The starting design is a 118-residue nanobody (VHH) directed at an amidohydrolase-related domain-containing protein from Streptomyces. The target sequence may represent one domain of that protein.

Target sequence: MPNTTRVLLSGGPDWISIPAVWEVRSLEMDPKVKILCGNAYEHFEFSGSYSMHNGHRLPVYHWCRRTYVAE

Starting design: QVQLVQSGGGLVQAGGSLRLSCAASVRTFRFNLMGWYRQAPGKQRELVADIFSDGDTNYADSGKGRFTISRDNAKNTVYLQMNRLKPEDTAVYYCHAANFRYLNLMAWGQGTQVTVSS

Predicted complex (target, then binder):
């Protein structure tokens, strides 16, 4: 398995907005992530901030926008 | 479209037990992480427990020692065994699943009510 960096997703509407653990290749390679959820993509980007999670300081990605899967 | 189908839940007296189940509708891939979150009225949704595909687990302090998460990778199913339930465990419980390797995909279940009476 290639090395990855654990991050926190934060923000967004309703049921998406909880802090959730995610992984990216690195902050440099994946400063933005696009996550498919239902019929929409949820977009997050590195905020420049860090937060403690289970004793680890993790980079925080903030929700930016939702876009919808084309039919 | 990925759907998470939740089962279990309901009304139980304090000290009782419940087992929640959540199965994904897809069988063509596996999730790196599956878990359970809960939300009580007027509160933010919070992690209860999650489990990676390799079996590594994390538990929130509120249920540590009382709750056990497990998964069946072949069935794409996650379980939460809840013992010694307390009224403060009353909440809507949501199943969560994520594939952050190749698909960058997540899904949420629609929620199931757990009510613990005193």

Residues are numbered sequentially along each chain, not by an antibody scheme. All structures and outcomes described here are computed predictions, unverified by measurement.

The binder engages mainly through CDR3. Its Asn104 and Met106 form backbone hydrogen bonds with the backbone of target Leu36, which lies in a strand, while its Ala98, Phe100 and Met106 gather around target Trp22. Binder Arg101 forms a salt bridge with target Glu23, and framework residues Tyr37, Arg45 and Trp108 meet the target around Trp15 and Ile18. Each candidate carries replacements in the binder and is compared with its parent, the best design up to that point.

## Candidate 1: position 52

With tryptophan in place of Phe52 in CDR2, the binder likely ranks below the parent. Phenylalanine rests on target Arg6, and tryptophan also reaches Val21 and Glu23. The broader contact does not explain the decline, and Phe52 stays.

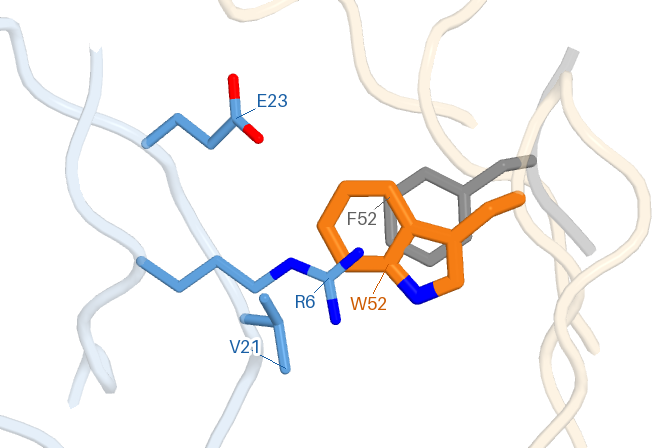
Tryptophan (orange) in place of Phe52 (gray), with target Arg6, Val21 and Glu23 in blue. The close-ups each come from a single predicted structure, whose polar contacts are dashed; the text goes by what most predictions agree on, which may be fewer bonds.

## Candidate 2: position 98

Glycine in place of Ala98 in CDR3 is expected to weaken binding. Alanine lies against target Trp22, whereas the glycine variant cannot be placed reliably. Removing the methyl group may both cost a small hydrophobic contact and loosen the backbone. Ala98 is kept.

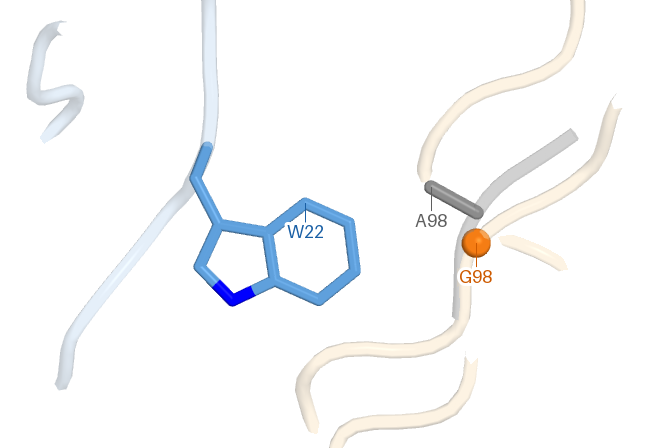
Glycine in place of Ala98, beside target Trp22.

## Candidate 3: positions 105 and 106

The predicted effect of proline in place of Leu105 and leucine in place of Met106, both in CDR3, is that binding gets much weaker. In the parent, Leu105 touches target Leu36, and Met106 bonds to its backbone while contacting target Trp22, Ile35 and Cys37. The candidate has no dependable pose and is discarded. Proline may distort the backbone pairing, although this candidate does not separate the two replacements.

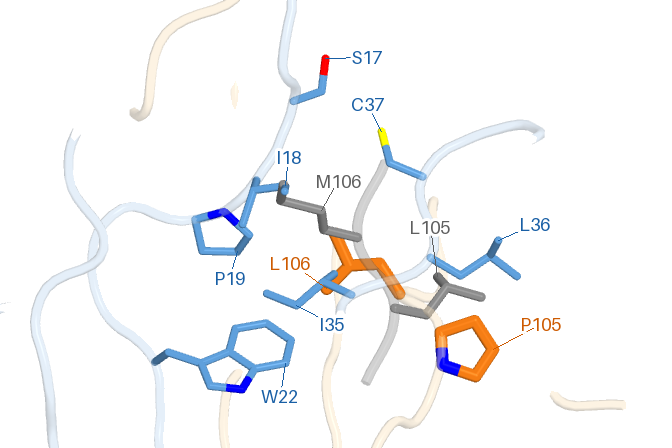
Proline in place of Leu105 and leucine in place of Met106, near target Trp22, Ile35, Leu36 and Cys37.

## Candidate 4: position 98

Isoleucine in place of Ala98 counts as a large predicted loss for binding. The alanine contact with target Trp22 gives way to an uncertain placement. Since glycine also fares worse, the site seems to suit a methyl group but lack room for a branched side chain. The parent stands.

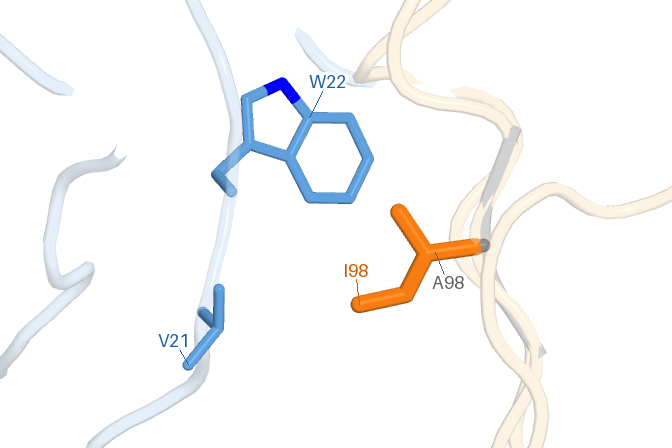
Isoleucine in place of Ala98, laid onto the parent's pose beside target Val21 and Trp22.

## Candidate 5: positions 99 and 100

With leucine in place of Asn99 and serine in place of Phe100 in CDR3, the binder likely ranks below the parent, which is retained. Position 99 only grazes target Trp22 in either form, and serine still meets target Trp22 and Glu23. Binder Asn32 gains a hydrogen bond to target Glu23, and binder Asn104 gains one to the backbone of target Lys34. Target Trp22 also exchanges its contact with binder Met106 for one with Asn104. These additions may not make up for the lost aromatic surface.

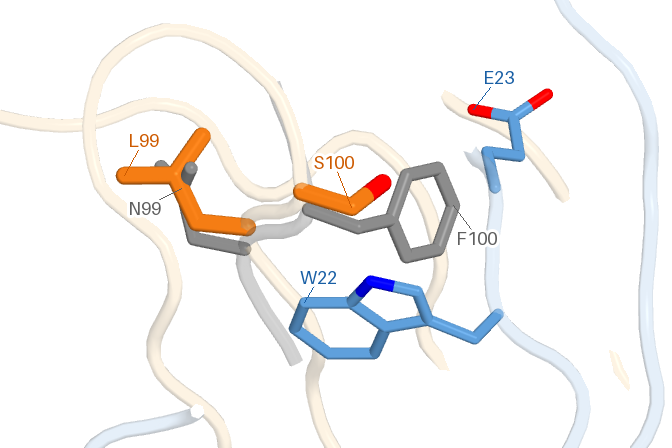
Leucine in place of Asn99 and serine in place of Phe100, with target Trp22 and Glu23.

## Candidate 6: positions 99, 101 and 106

Tryptophan in place of Asn99, tyrosine in place of Arg101 and leucine in place of Met106 are together expected to improve binding. Position 99 still hardly reaches target Trp22. Position 101 trades its salt bridge with target Glu23 for packing on Thr4, Val24 and Arg25. Leu106 keeps the backbone bond to target Leu36 and the contact with Cys37, but lies against Ile18 and Pro19 instead of Trp22 and Ile35, a nonpolar setting suited to leucine.

The pose shifts. Binder Tyr102 meets target Arg25, binder Asn104 hydrogen-bonds to target Trp22, binder Trp108 moves from target Trp15 to Ser17, and binder Arg45 leaves target Ile18. No single replacement can be credited, and all three are carried forward.

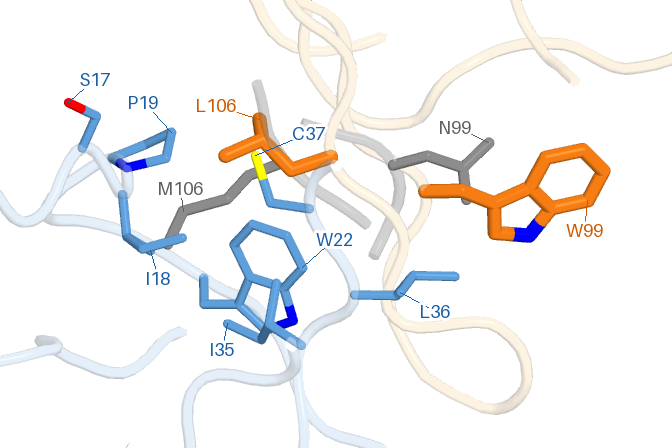
Tryptophan in place of Asn99 and leucine in place of Met106, with target Ile18, Pro19, Trp22 and Cys37.

## Candidate 7: position 101

The expected effect of arginine in place of Tyr101 is that binding gets neither stronger nor weaker. Arginine keeps the packing on target Thr4, Val24 and Arg25, and adds a salt bridge and a backbone hydrogen bond with Glu23. The cost of stripping water from the charged groups may offset these gains. Tyr101 remains.

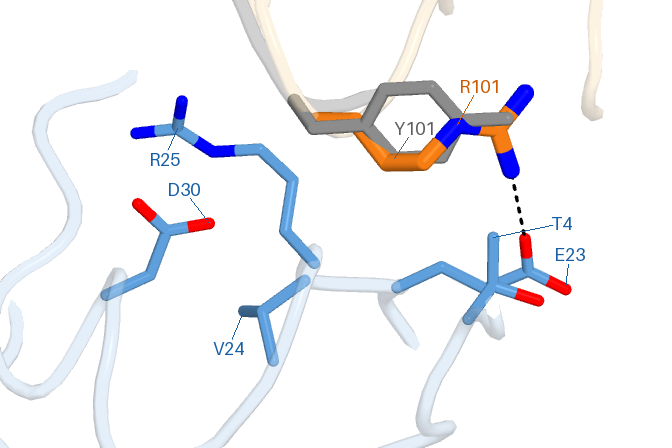
Arginine in place of Tyr101, with target Thr4, Glu23, Val24 and Arg25.

## Candidate 8: positions 58 and 104

Aspartate in place of both Asn58 in CDR2 and Asn104 in CDR3 amounts to a predicted loss for binding. Asp58 keeps a hydrogen bond to target Asn54 and adds one to His53. Asp104 keeps the bonds to target Trp22 and Leu36 but loses contact with Ile35, while binder Tyr37 gains a bond to the backbone of target Ala20. Two negative charges without salt-bridge partners may cost more than the new bonds return. Neither replacement is kept.

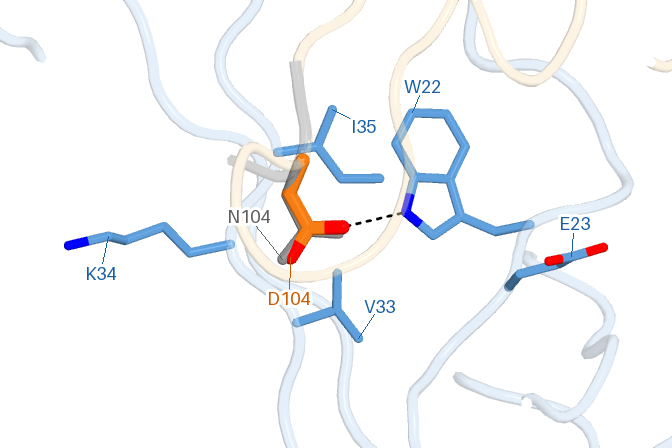
Aspartate in place of Asn104, with target Trp22, Glu23, Lys34 and Ile35.

## Candidate 9: positions 98, 101 and 102

With arginine in place of both Ala98 and Tyr101, and glycine in place of Tyr102, the binder likely ranks far below the parent. The original residues cover target Trp22 and the patch around Arg25, but the candidate finds no reliable position and is dropped. Arg101 alone is tolerated, so suspicion falls on crowding at position 98, loss of the ring at 102, or both.

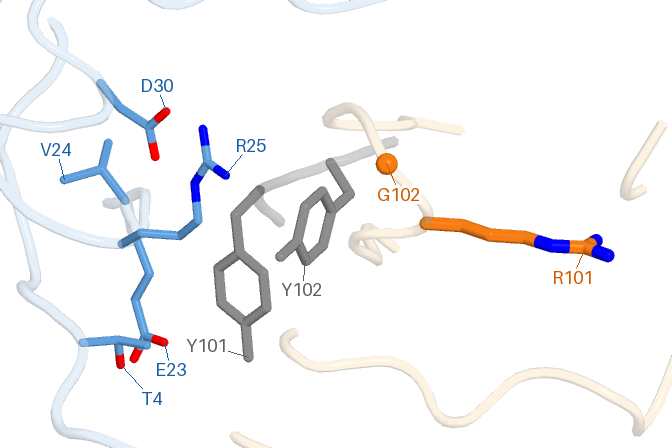
Arginine in place of Tyr101 and glycine in place of Tyr102, laid onto the parent's pose near target Glu23, Val24 and Arg25.

## Candidate 10: position 105

Tyrosine in place of Leu105 is expected to improve binding. Both residues lie on target Leu36, but the ring may offer that aliphatic side chain a broader face. Elsewhere, binder Tyr37 gains packing on target Pro19 and a hydrogen bond to the Ala20 backbone. This candidate becomes the parent.

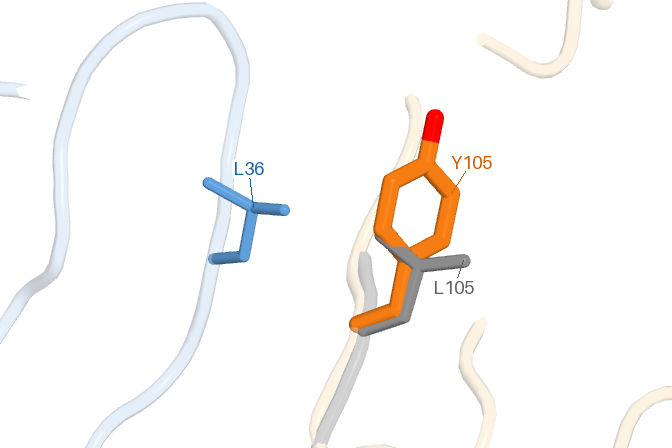
Tyrosine in place of Leu105, beside target Leu36.

## Candidate 11: positions 58, 98 and 106

The computed effect of aspartate in place of Asn58, isoleucine in place of Ala98 and methionine in place of Leu106 is that binding gets much weaker. In the parent these positions meet target Asn54, Trp22 and the Ile18, Pro19 and Cys37 patch, respectively, whereas the candidate's placement is uncertain. Ile98, highly unfavorable by itself earlier, is a plausible cause. None of the three is retained.

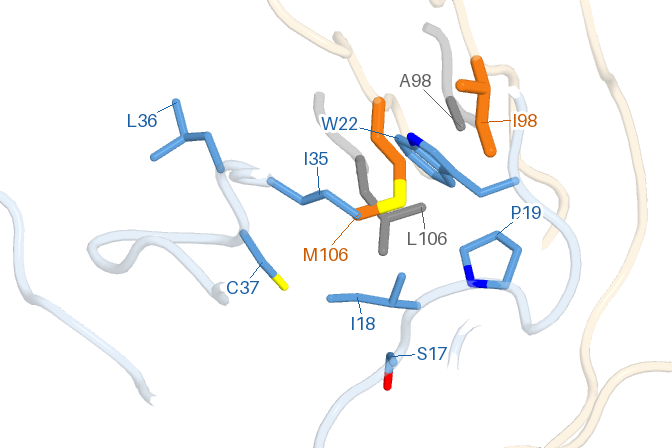
Isoleucine in place of Ala98 and methionine in place of Leu106, with target Ile18, Pro19, Trp22 and Cys37.

## Candidate 12: position 105

Tryptophan in place of Tyr105 counts as a predicted loss for binding. Packing on target Leu36 persists, and binder Asp54 gains a salt bridge with target Arg6, so the contacts leave the result unexplained. Tyr105 stays.

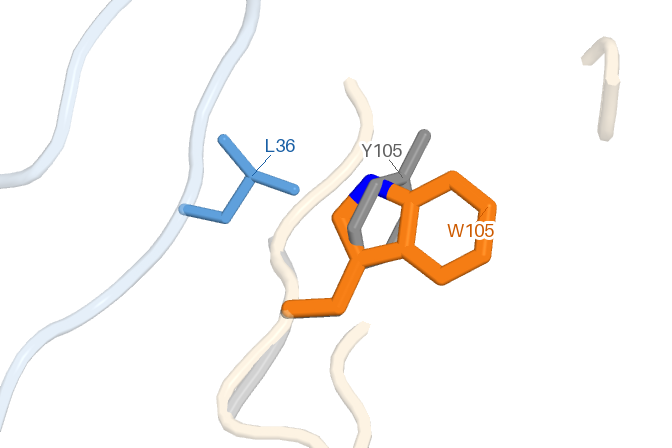
Tryptophan in place of Tyr105, beside target Leu36.

## Candidate 13: position 100

With tyrosine in place of Phe100, the binder likely ranks far below the parent. Both rings contact target Trp22 and Glu23, which offers no account of so large a drop. The site may accommodate a hydroxyl at the ring tip poorly. Phe100 is kept.

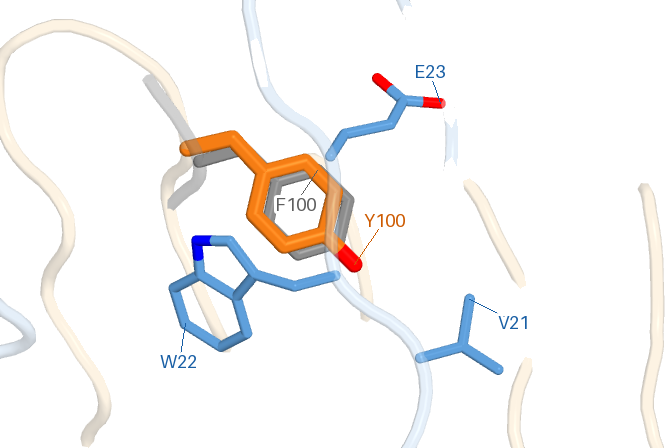
Tyrosine in place of Phe100, with target Val21, Trp22 and Glu23.

## Candidate 14: positions 101, 104 and 105

Arginine in place of Tyr101, proline in place of Asn104 and phenylalanine in place of Tyr105 are expected to weaken binding greatly. Tyr101 lies across target Thr4, Glu23, Val24 and Arg25, whereas arginine here holds no stable contact. Pro104 keeps the backbone bond to target Leu36 but loses the Ile35 contact and, lacking a polar side chain, the bond to Trp22. Phe105 remains on target Leu36. Binder Phe52 gains target Val21, while binder Tyr37 loses its bond to target Ala20. Several of these losses may contribute, and the parent stands.

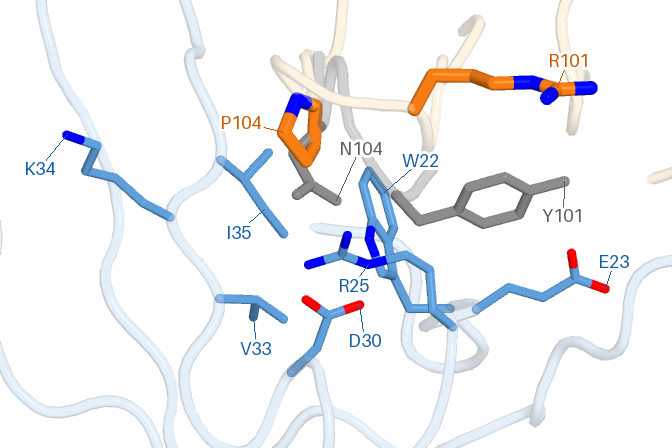
Arginine in place of Tyr101 and proline in place of Asn104, with target Trp22, Glu23, Arg25 and Ile35.

## Candidate 15: positions 104 and 106

The predicted effect of proline in place of Asn104 and glutamate in place of Leu106 is that binding gets much weaker. Both parent residues pair with the backbone of target Leu36, and the candidate cannot be positioned with confidence. Proline removes the amide that bonds to target Trp22, and glutamate probably suits the nonpolar target residues Ile18, Pro19 and Cys37 poorly. Both are discarded.

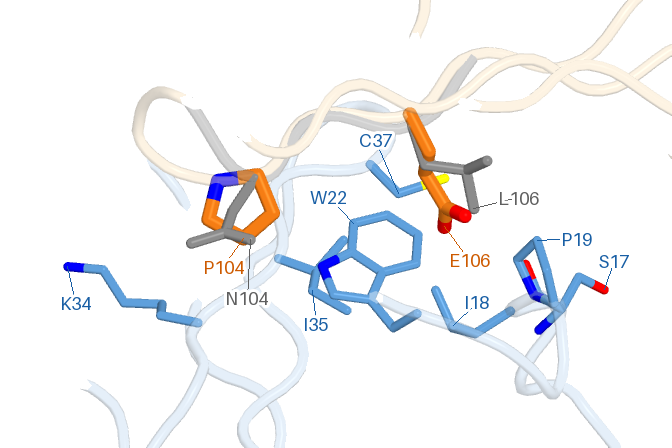
Proline in place of Asn104 and glutamate in place of Leu106, laid onto the parent's pose near target Ile18, Pro19, Trp22 and Cys37.

## Candidate 16: position 100

Lysine in place of Phe100 amounts to a large predicted loss for binding. The ring's packing on target Trp22 and Glu23 gives way to an unresolved pose. Although lysine could in principle pair with that glutamate, the site appears to prefer a nonpolar ring. Phe100 remains.

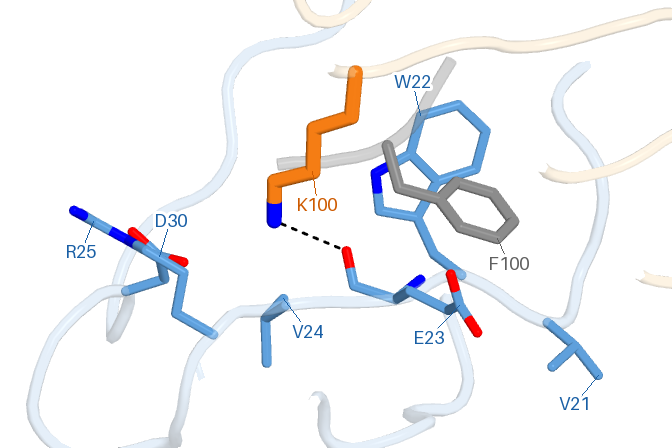
Lysine in place of Phe100, with target Val21, Trp22 and Glu23.

## Candidate 17: positions 52 and 98

With tyrosine in place of Phe52 and valine in place of Ala98, the binder likely ranks far below the parent. Phe52 rests on target Arg6 and Glu23, and Ala98 on target Trp22, but the candidate has no trustworthy pose and is set aside. Valine is branched like isoleucine and may crowd the same site, though an effect of Tyr52 cannot be excluded.

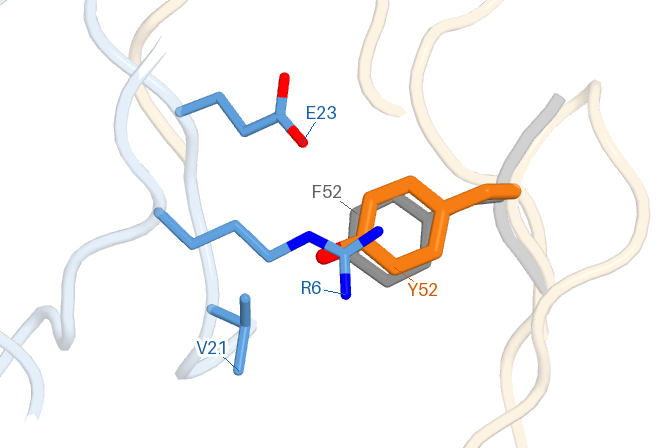
Tyrosine in place of Phe52, laid onto the parent's pose near target Arg6, Val21 and Glu23.

## Candidate 18: positions 30 and 58

Serine in place of Arg30 in CDR1 and isoleucine in place of Asn58 are expected to improve binding. Position 30 has no persistent target contact before or after. Position 58 exchanges a hydrogen bond to target Asn54 for packing on target Val21, which binder Phe52 now also touches. This small hydrophobic cluster may explain the gain, but neither replacement is tested alone. Both are carried forward.

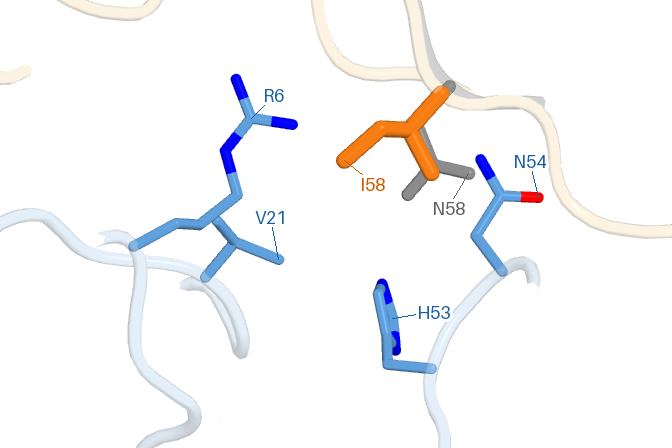
Isoleucine in place of Asn58, with target Arg6, Val21, His53 and Asn54.

## Candidate 19: position 101

The expected effect of isoleucine in place of Tyr101 is that binding stays about the same. Isoleucine keeps the packing on target Thr4, Val24 and Arg25 but loses the contact and hydrogen bond with Glu23, while binder Arg45 gains target Ser17. As in candidate 7, the shared packing seems to matter more than bonding to that glutamate. Tyr101 is retained.

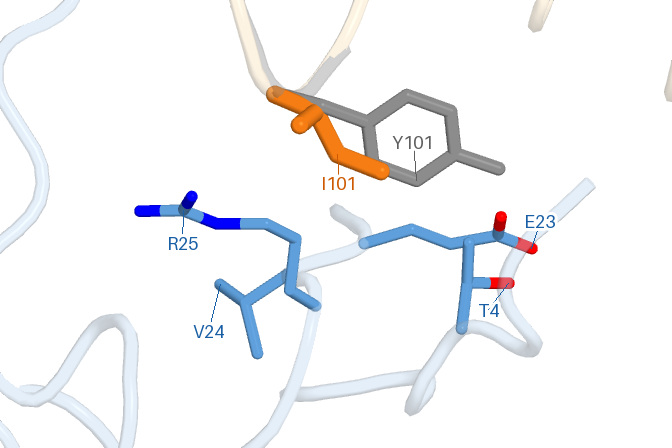
Isoleucine in place of Tyr101, with target Thr4, Glu23, Val24 and Arg25.

## Final design and target preferences

Candidate 18 is the best design overall, with a confidently modelled interface and predicted binding far above that of the start. It carries Ser30, Ile58, Trp99, Tyr101, Tyr105 and Leu106.

Final design: QVQLVQSGGGLVQAGGSLRLSCAASVRTFSFNLMGWYRQAPGKQRELVADIFSDGDTIYADSGKGRFTISRDNAKNTVYLQMNRLKPEDTAVYYCHAAWFYYLNYLAWGQGTQVTVSS

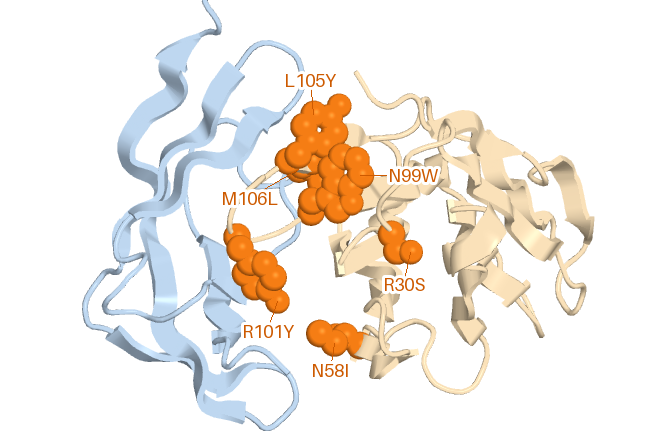
The final complex, with the target in pale blue, the binder in pale orange and side chains that differ from the start as orange spheres.

The predictions favor a CDR3 that pairs with the backbone of target Leu36 through positions 104 and 106 and fits closely around target Trp22. That tryptophan is best served by a small alanine at binder position 98, phenylalanine at 100 and a neutral, hydrogen-bonding asparagine at 104. Tyrosine at 105 is preferred to leucine or tryptophan against target Leu36. Position 101 is more permissive, accepting tyrosine, arginine or isoleucine when they pack on target Thr4, Val24 and Arg25.

The favored design also sets aliphatic side chains on nonpolar patches, with binder Leu106 on target Ile18, Pro19 and Cys37, and binder Ile58 joining Phe52 on target Val21, although each arrives alongside other replacements. Framework Tyr37 and Trp108 hold the target loop from Ser17 to Ala20, and binder Asp56 forms a salt bridge with target Arg6.

The predictions disfavor glycine or larger side chains at 98, tyrosine or lysine at 100, and tryptophan at 52 or 105. They also disfavor the combinations that put proline or an acidic residue within positions 104 to 106. On this target, an added hydrogen bond or salt bridge does not by itself signal stronger predicted binding.